# Editing a nanobody against acyl-coenzyme A thioesterase 13

The target is acyl-coenzyme A thioesterase 13.

Target sequence: MDLDAVKRSLELDPDPSSSSSSSSPAAELPPSFYDAFVLHGLRIDAAEPRRVLCSLSVPPRLANSESYLHSGVIATLADVVGSAVFYSSGFPTSGVSLEISISYLDAAFINEEIEIEAKLLRVGKAVGVTSIEFRKKNTGKIIAQARHSKYLAVSSKL

Starting nanobody, numbered straight along its chain: QVQLVESGGGLVQAGGSLRLSCAASGFSISGHRVAWYRQAPGKEREWVAAIGKSDSDLRYADSVKGRFTISRDNAKNTVYLQMNSLKPEDTAVYYCNVEVVSRRGSSEDYWGQGTQVTVSA

Backbone model:
Amino acid sequence: MDLDAVKRSLELDPDPSSSSSSSSPAAELPPSFYDAFVLHGLRIDAAEPRRVLCSLSVPPRLANSESYLHSGVIATLADVVGSAVFYSSGFPTSGVSLEISISYLDAAFINEEIEIEAKLLRVGKAVGVTSIEFRKKNTGKIIAQARHSKYLAVSSKL
Amino acid sequence: QVQLVESGGGLVQAGGSLRLSCAASGFSISGHRVAWYRQAPGKEREWVAAIGKSDSDLRYADSVKGRFTISRDNAKNTVYLQMNSLKPEDTAVYYCNVEVVSRRGSSEDYWGQGTQVTVSA
Repeated sequence: MDLDAVKRSLELDPDPSSSSSSSSPAAELPPSFYDAFVLHGLRIDAAEPRRVLCSLSVPPRLANSESYLHSGVIATLADVVGSAVFYSSGFPTSGVSLEISISYLDAAFINEEIEIEAKLLRVGKAVGVTSIEFRKKNTGKIIAQARHSKYLAVSSKL
Repeated sequence: QVQLVESGGGLVQAGGSLRLSCAASGFSISGHRVAWYRQAPGKEREWVAAIGKSDSDLRYADSVKGRFTISRDNAKNTVYLQMNSLKPEDTAVYYCNVEVVSRRGSSEDYWGQGTQVTVSA
């Protein structure tokens, strides 16, 4: 077991030799920083019943070490844009997430324009399901496909 | 097995038209993104046009926009590329491509063998 390798991969101080006198990443961050950090630059191209279409130019702050859009960001966008389709469909709330399942099929490089399309697939008594598809905007090539199931507990007080 | 076969290429004078076909077998072309690419001698393969999962999702490279039209006939399991107002710069081998997502969640790219298009001045 290589504990030091685990620490290097998870800790914000990536290299002791490169961090002398540099600004601290531990500076306090505002509440809601995560939303601002991830969603800045996201544009809504269409919002209609059962469908939301967004676009984003992949910014450097959201890229992984290989300069591709981070897979965790794709998960956050599936969550947020997938939830928005409930509002575009006239629901007063978007419920709570039960499962987000994602297939990662291609990468998107920094400065590539991507589009994110969420569609409401099914709304049952307690569960709603959306699909979210990530594509390169110019070619339409699929980057990722997601399913997002949500618990719509609007009628349950228990 | 998945197979793509292009046809309809040939020699045409500038300003003319050609219609390329991409016949698919081993899977249904309905509900898949299908794209056309081209490669001129000594150049890298470049994307030309794509039709998405929806027949209304049509995309074109800037160099062909307004001149080329992609379409799909699900009954014939075939995708078409109508090429109008052809220019010598359109001379290339044209390939169709489909990305099929496996049940395991991975994608597989399939390519045809290509059809030659030659546009004379």

Everything below is computed, not measured: the structures are models, and each outcome rests on a structure prediction model's rating of the interface, not on a laboratory test.

## S106E/S107R/E108D

All three edits sit in the binder's CDR3. In the starting design, the first baseline, S106 and S107 only graze the target's L105, and E108 has no lasting contact. Does the S106E/S107R/E108D design still hold onto the target as well as before?

Yes, about as well, by prediction, so the baseline stays. R107 now lies against the target's L105, hydrogen-bonds to its backbone and pairs with D106. It also brings a positive charge near the target's K141, which may offset some of that gain.

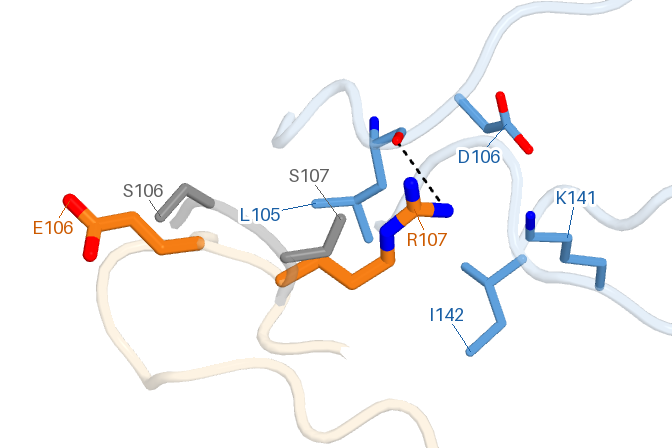
Binder edits S107R and S106E near target L105, D106, K141 and I142; old side chains are gray, new ones orange and target residues blue. Each close-up shows one of several predicted models, with close polar atoms joined by dashes; the discussion ignores those that don't recur across predictions.

## R33K/E99Q/D109K

In the baseline, CDR1 residue R33 hydrogen-bonds to the backbone of the target's T139 and G140 and lies against G140 and K141. In CDR3, E99 lightly touches L105, K141 and I142, while D109 has no steady contact. How does the R33K/E99Q/D109K design compare with the baseline in affinity for the target?

It is predicted to fall short, and the baseline stays. The model finds no placement it trusts, so there are no new contacts to read. One possible reason is that two negative charges are lost on a binder that faces the target's positive K141.

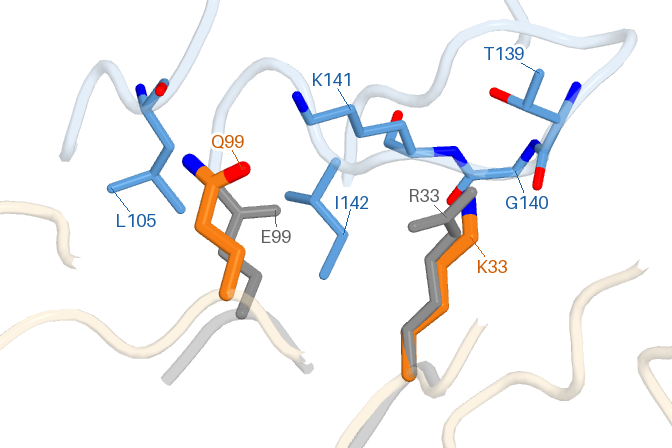
Binder edits R33K and E99Q, laid onto the earlier pose, with target L105, T139, G140, K141 and I142.

## R33W/E99I/S107I

The same R33 is edited again, along with E99 and S107, which both make only light contact around the target's L105. All three become bulky and water-shy. Does the R33W/E99I/S107I design hold on to the target more tightly?

Seemingly not; its predicted grip loosens, and the baseline is kept. No reliable pose emerges. The edits remove charge and polarity from a site that offers K141 and exposed backbone, which may be part of the trouble, though the three cannot be told apart.

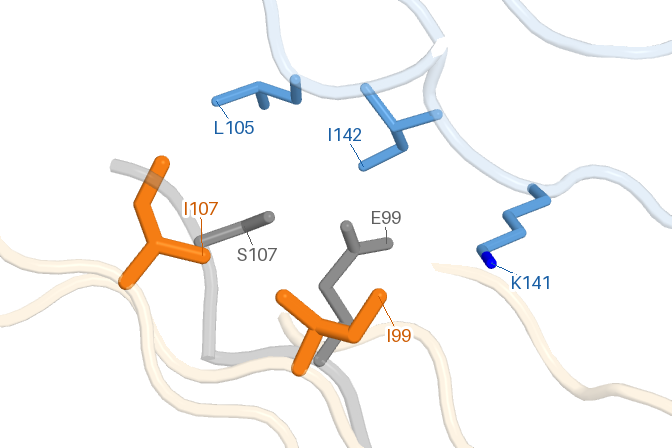
Binder edits S107I and E99I, laid onto the earlier pose, with target L105, K141 and I142.

## K53H/D57E

Both positions are in CDR2. The baseline's K53 forms a salt bridge with the target's E133 and lies against it; D57 has no steady contact. Does the K53H/D57E design still hold onto the target as well as before?

No, it is expected to hold on less well, and the baseline is unchanged. The modelled position is too uncertain to interpret. D57E keeps its charge, whereas histidine is mostly neutral at ordinary pH and so a weaker partner for E133, which may matter here.

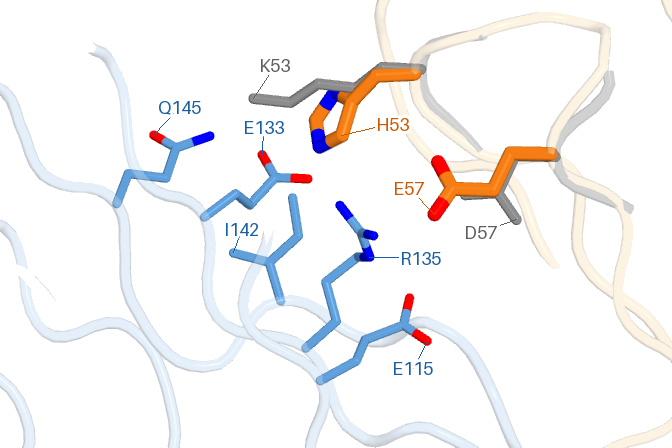
Binder edits K53H and D57E, laid onto the earlier pose, with target E115, E133, R135, I142 and Q145.

## R33F/G105S/S107D

R33, with its hydrogen bonds to the target's T139 and G140, becomes an aromatic ring without a polar group. In CDR3, G105 brushes the target's S103 and L105, and S107 brushes L105. How does the R33F/G105S/S107D design compare with the baseline in affinity for the target?

It is predicted to be weaker, so the baseline carries on. The model does not commit to a binding pose. Phenylalanine's side chain cannot replace the lost hydrogen bonds, a plausible contributor, but the two CDR3 edits may share the blame.

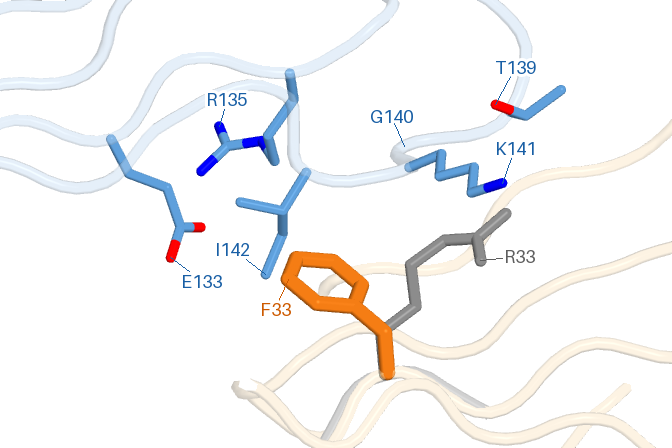
Binder edit R33F, laid onto the earlier pose, with target E133, R135, T139, G140, K141 and I142.

## D57G/G105Q

Neither residue does much in the baseline: D57 in CDR2 has no steady contact, and G105 in CDR3 only skims the target's S103 and L105. Does the D57G/G105Q design hold on to the target more tightly?

Seemingly not; the predicted grip is looser, and the baseline remains. Again the pose is unreliable, and the baseline's contacts do not explain the loss.

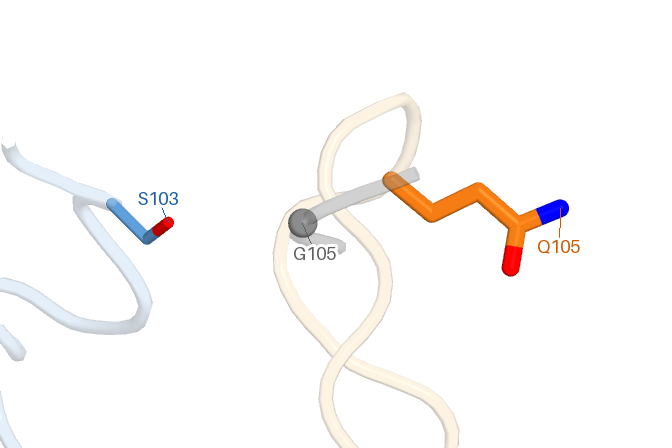
Binder edit G105Q, laid onto the earlier pose, with target S103.

## E108D

This CDR3 edit, seen earlier in company, now stands alone. The baseline's E108 has no steady contact, and aspartate is one carbon shorter with the same charge. Does the E108D design still hold onto the target as well as before?

Yes, just about as well, according to the model, and the baseline stays. D108 also finds no steady partner. K53 lies less closely against the target's E133, with little apparent consequence.

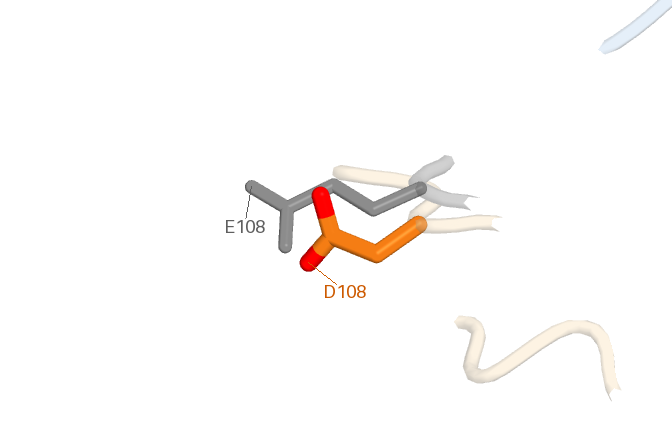
Binder edit E108D; no target residue is close enough to be drawn.

## G52L/S106E

G52 in CDR2 has no steady contact in the baseline, and S106 in CDR3 just grazes the target's L105. How does the G52L/S106E design compare with the baseline in affinity for the target?

It is predicted to do better, and it becomes the new baseline. L52 now lies against the target's G140, while R59 gives up its own contact there. E106 still only grazes L105. The added greasy surface of L52 is a likely source of the gain, though the edits were not separated.

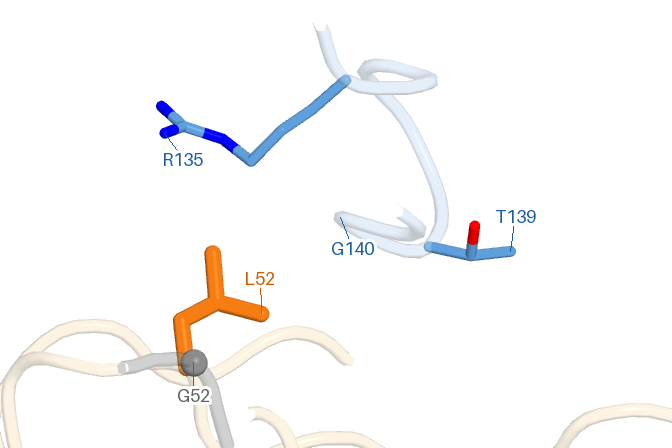
Binder edit G52L with target R135, T139 and G140.

## R33Y

A single CDR1 edit: the baseline's R33 hydrogen-bonds to the backbone of the target's T139 and G140 and lies against G140 and K141. Does the R33Y design hold on to the target more tightly?

Seemingly yes, by prediction, and it becomes the baseline. Y33 keeps the hydrogen bond to T139's backbone and lies against T139, G140 and K141. Nearby, L52 reaches the target's R135 and V101 reaches I142, while W47 loses N138. Tyrosine probably helps by offering an aromatic ring and a polar hydroxyl without adding positive charge beside K141.

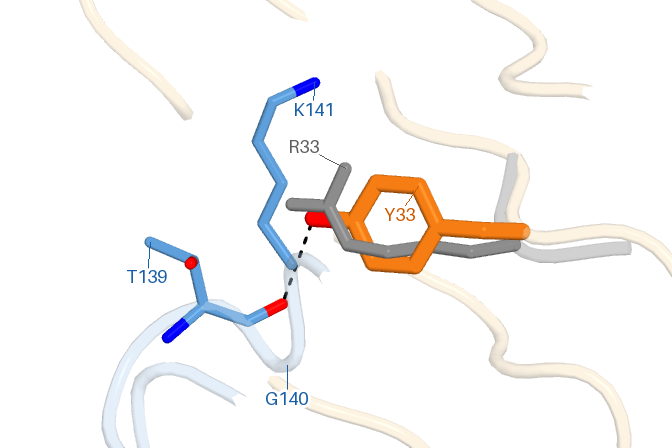
Binder edit R33Y with target T139, G140 and K141.

## Y33R/K53D

Here the baseline's Y33, with its contacts to the target's T139, G140 and K141, returns to arginine. K53, in a salt bridge with the target's E133, has its charge reversed. Does the Y33R/K53D design still hold onto the target as well as before?

No, it is predicted to be far worse, and the baseline stands. R33 keeps the hydrogen bond to T139's backbone but touches only K141, a like charge. D53 sits near E133, negative facing negative. Repulsion at both positions is a reasonable explanation.

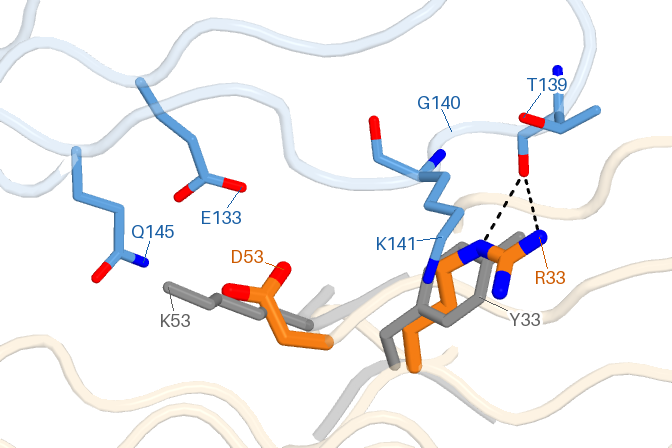
Binder edits Y33R and K53D with target E133, T139, G140, K141 and Q145.

## Y33R/K53S/R104E

Y33 and K53 are edited again, K53 this time to a small neutral residue. R104, in CDR3, barely meets the target's S103 in the baseline. How does the Y33R/K53S/R104E design compare with the baseline in affinity for the target?

It is predicted to fall short, and the baseline is kept. R33 regains hydrogen bonds to the backbone of both T139 and G140, but S53 and E104 find no steady partner. The lost salt bridge with E133 probably contributes. V101 also loses I142, and D109 loses a salt bridge with K141.

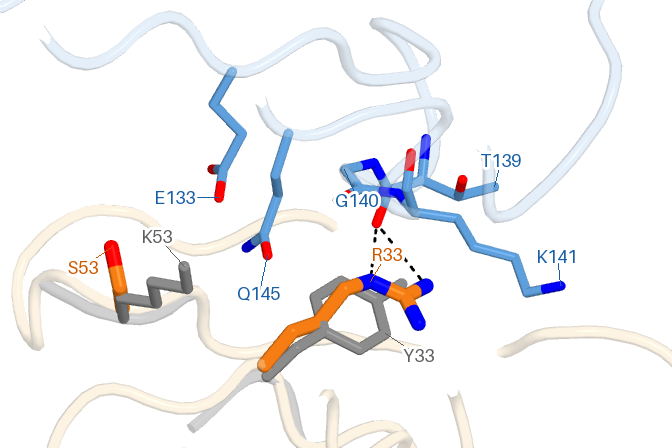
Binder edits Y33R and K53S with target E133, T139, G140, K141 and Q145.

## S28T/S102T/S107K

S28 in CDR1 touches nothing steadily in the baseline. In CDR3, S102 lightly meets the target's Q145, and S107 lies against L105. Does the S28T/S102T/S107K design hold on to the target more tightly?

Seemingly yes, by prediction, and it takes over as the baseline. K107 forms a salt bridge with the target's D106, the likeliest source of the gain, since T28 and T102 make no steady contact. The salt bridge between D109 and K141 is lost.

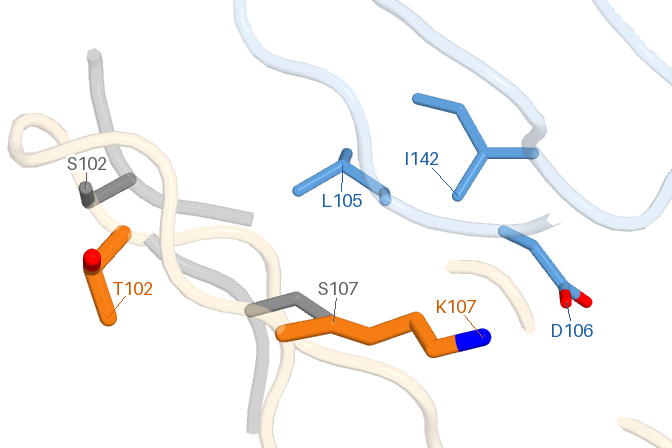
Binder edits S107K and S102T with target L105, D106 and I142.

## Y33F

This edit removes only a hydroxyl from the baseline's Y33, which hydrogen-bonds to T139's backbone and lies against the target's T139, G140 and K141. Does the Y33F design still hold onto the target as well as before?

No, it is predicted to hold on less well, and the baseline stays. F33 still lies against G140 and K141, but the hydrogen bond and the contact with T139 are gone, as is V101's contact with I142. With no other edit involved, the missing hydroxyl is the natural suspect.

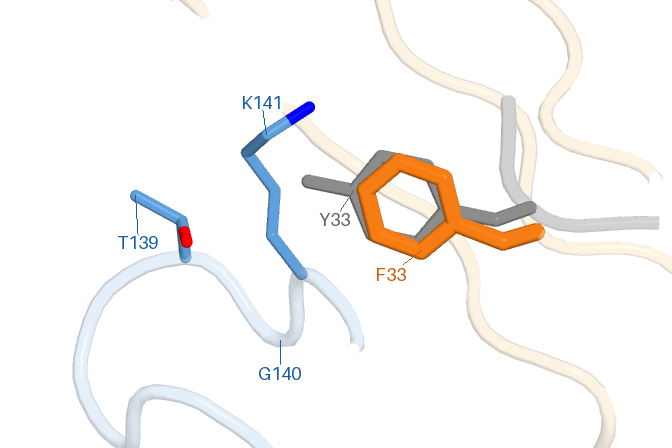
Binder edit Y33F with target T139, G140 and K141.

## Y33R/K107R

Y33 is swapped for arginine once more, and K107, in a salt bridge with the target's D106, becomes the other long, positive residue. How does the Y33R/K107R design compare with the baseline in affinity for the target?

The prediction puts it behind, so the baseline remains. R33 keeps its hydrogen bond to T139's backbone, and R107 keeps D106 while adding contact with L105. Yet R107 also sits near the target's K141, and that like charge may count against it.

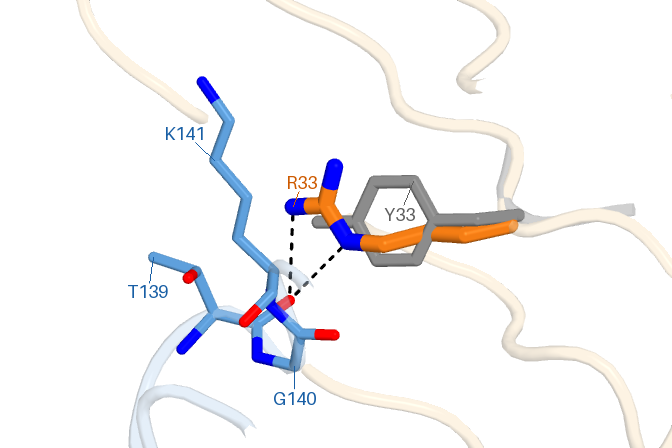
Binder edit Y33R with target T139, G140 and K141.

## A50R/V101S

A50, in CDR2, lightly touches the target's T139. V101, in CDR3, lies against L105 and I142. Does the A50R/V101S design hold on to the target more tightly?

Seemingly not; its predicted grip loosens greatly, and the baseline holds. No dependable pose is found. A large charged side chain replaces a small one while a greasy contact is given up; either could do harm.

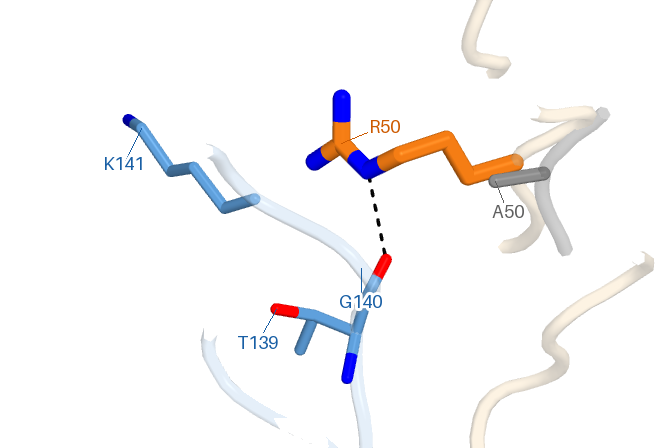
Binder edit A50R with target T139, G140 and K141.

## D57Y/R59L

Both edits are in CDR2. D57 lightly touches the target's R135. R59 pairs with E115, hydrogen-bonds to K137's backbone and lies against T139, despite sitting near the like-charged R135. Does the D57Y/R59L design still hold onto the target as well as before?

No, it is predicted to be far worse, and the baseline is unchanged. The model offers no trustworthy pose. Leucine can neither pair with E115 nor make R59's hydrogen bond, a likely though not isolated cause.

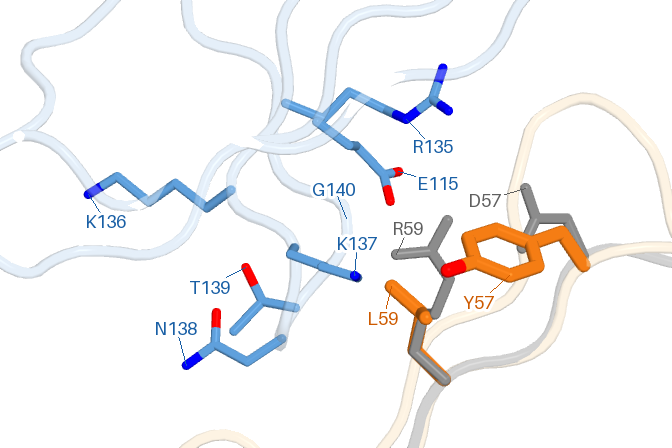
Binder edits R59L and D57Y, laid onto the earlier pose, with target E115, R135, K136, K137, N138, T139 and G140.

## R59E/K107D

Two positive residues turn negative: R59, with the contacts just described, and K107, paired with the target's D106. How does the R59E/K107D design compare with the baseline in affinity for the target?

It is predicted to fall far short, and the baseline stays. Its pose cannot be relied on. Both edits would set a negative charge against a negative target residue, E115 or D106, so repulsion is a fair inference.

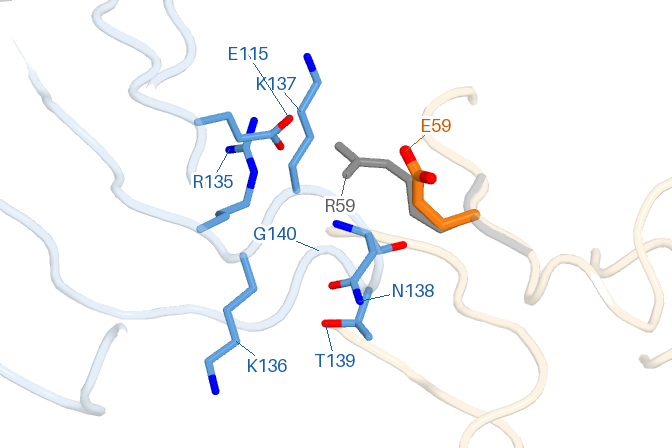
Binder edit R59E, laid onto the earlier pose, with target E115, R135, K136, K137, N138, T139 and G140.

## The final design

The best design is the baseline set by S28T/S102T/S107K, which also carries G52L/S106E and R33Y. It is predicted to be far better than the start, with a confidently modelled interface.

Final sequence: QVQLVESGGGLVQAGGSLRLSCAASGFTISGHYVAWYRQAPGKEREWVAAILKSDSDLRYADSVKGRFTISRDNAKNTVYLQMNSLKPEDTAVYYCNVEVVTRRGEKEDYWGQGTQVTVSA

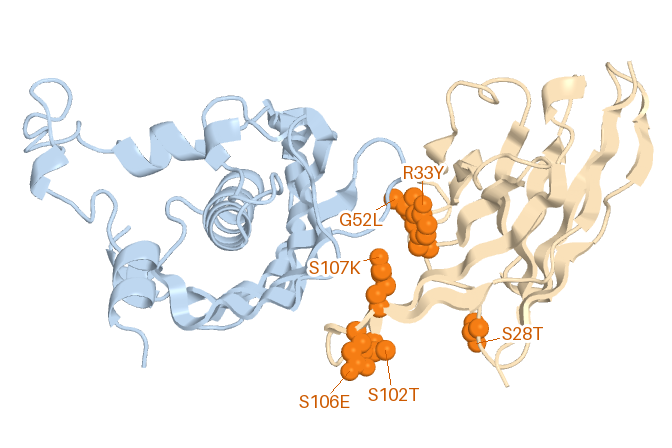
The whole final complex, target pale blue and binder pale orange, with side chains that differ from the start as orange spheres.

## What this target wants from a binder

The predictions favor a binder that matches the target's charges one by one. Position 59 carries the most: arginine reaches E115 and K137's backbone, and both designs that replace it fare far worse, though each has a second edit. Position 53 favors lysine opposite E133; histidine, serine and aspartate all appear in weaker designs, never alone. Position 107 seems to suit lysine, facing D106. Arginine there also reaches D106, but sits close to K141.

Position 33 gives the clearest lesson, because two edits there were tried alone. Tyrosine is favored over both arginine and phenylalanine, so the site appears to want a ring and a hydroxyl together, against T139, G140 and K141.

Greasy side chains suit two places: leucine at 52, near G140 and R135, and probably valine at 101, against L105 and I142. E99, which pairs with K141 in the final model, is probably best left negative, and position 50 best left small. Position 108 tolerates glutamate or aspartate equally.

What to avoid, on these predictions, is negative charge facing E115, E133 or D106, extra positive charge crowding K141, and the loss of polar groups that reach the backbone around T139.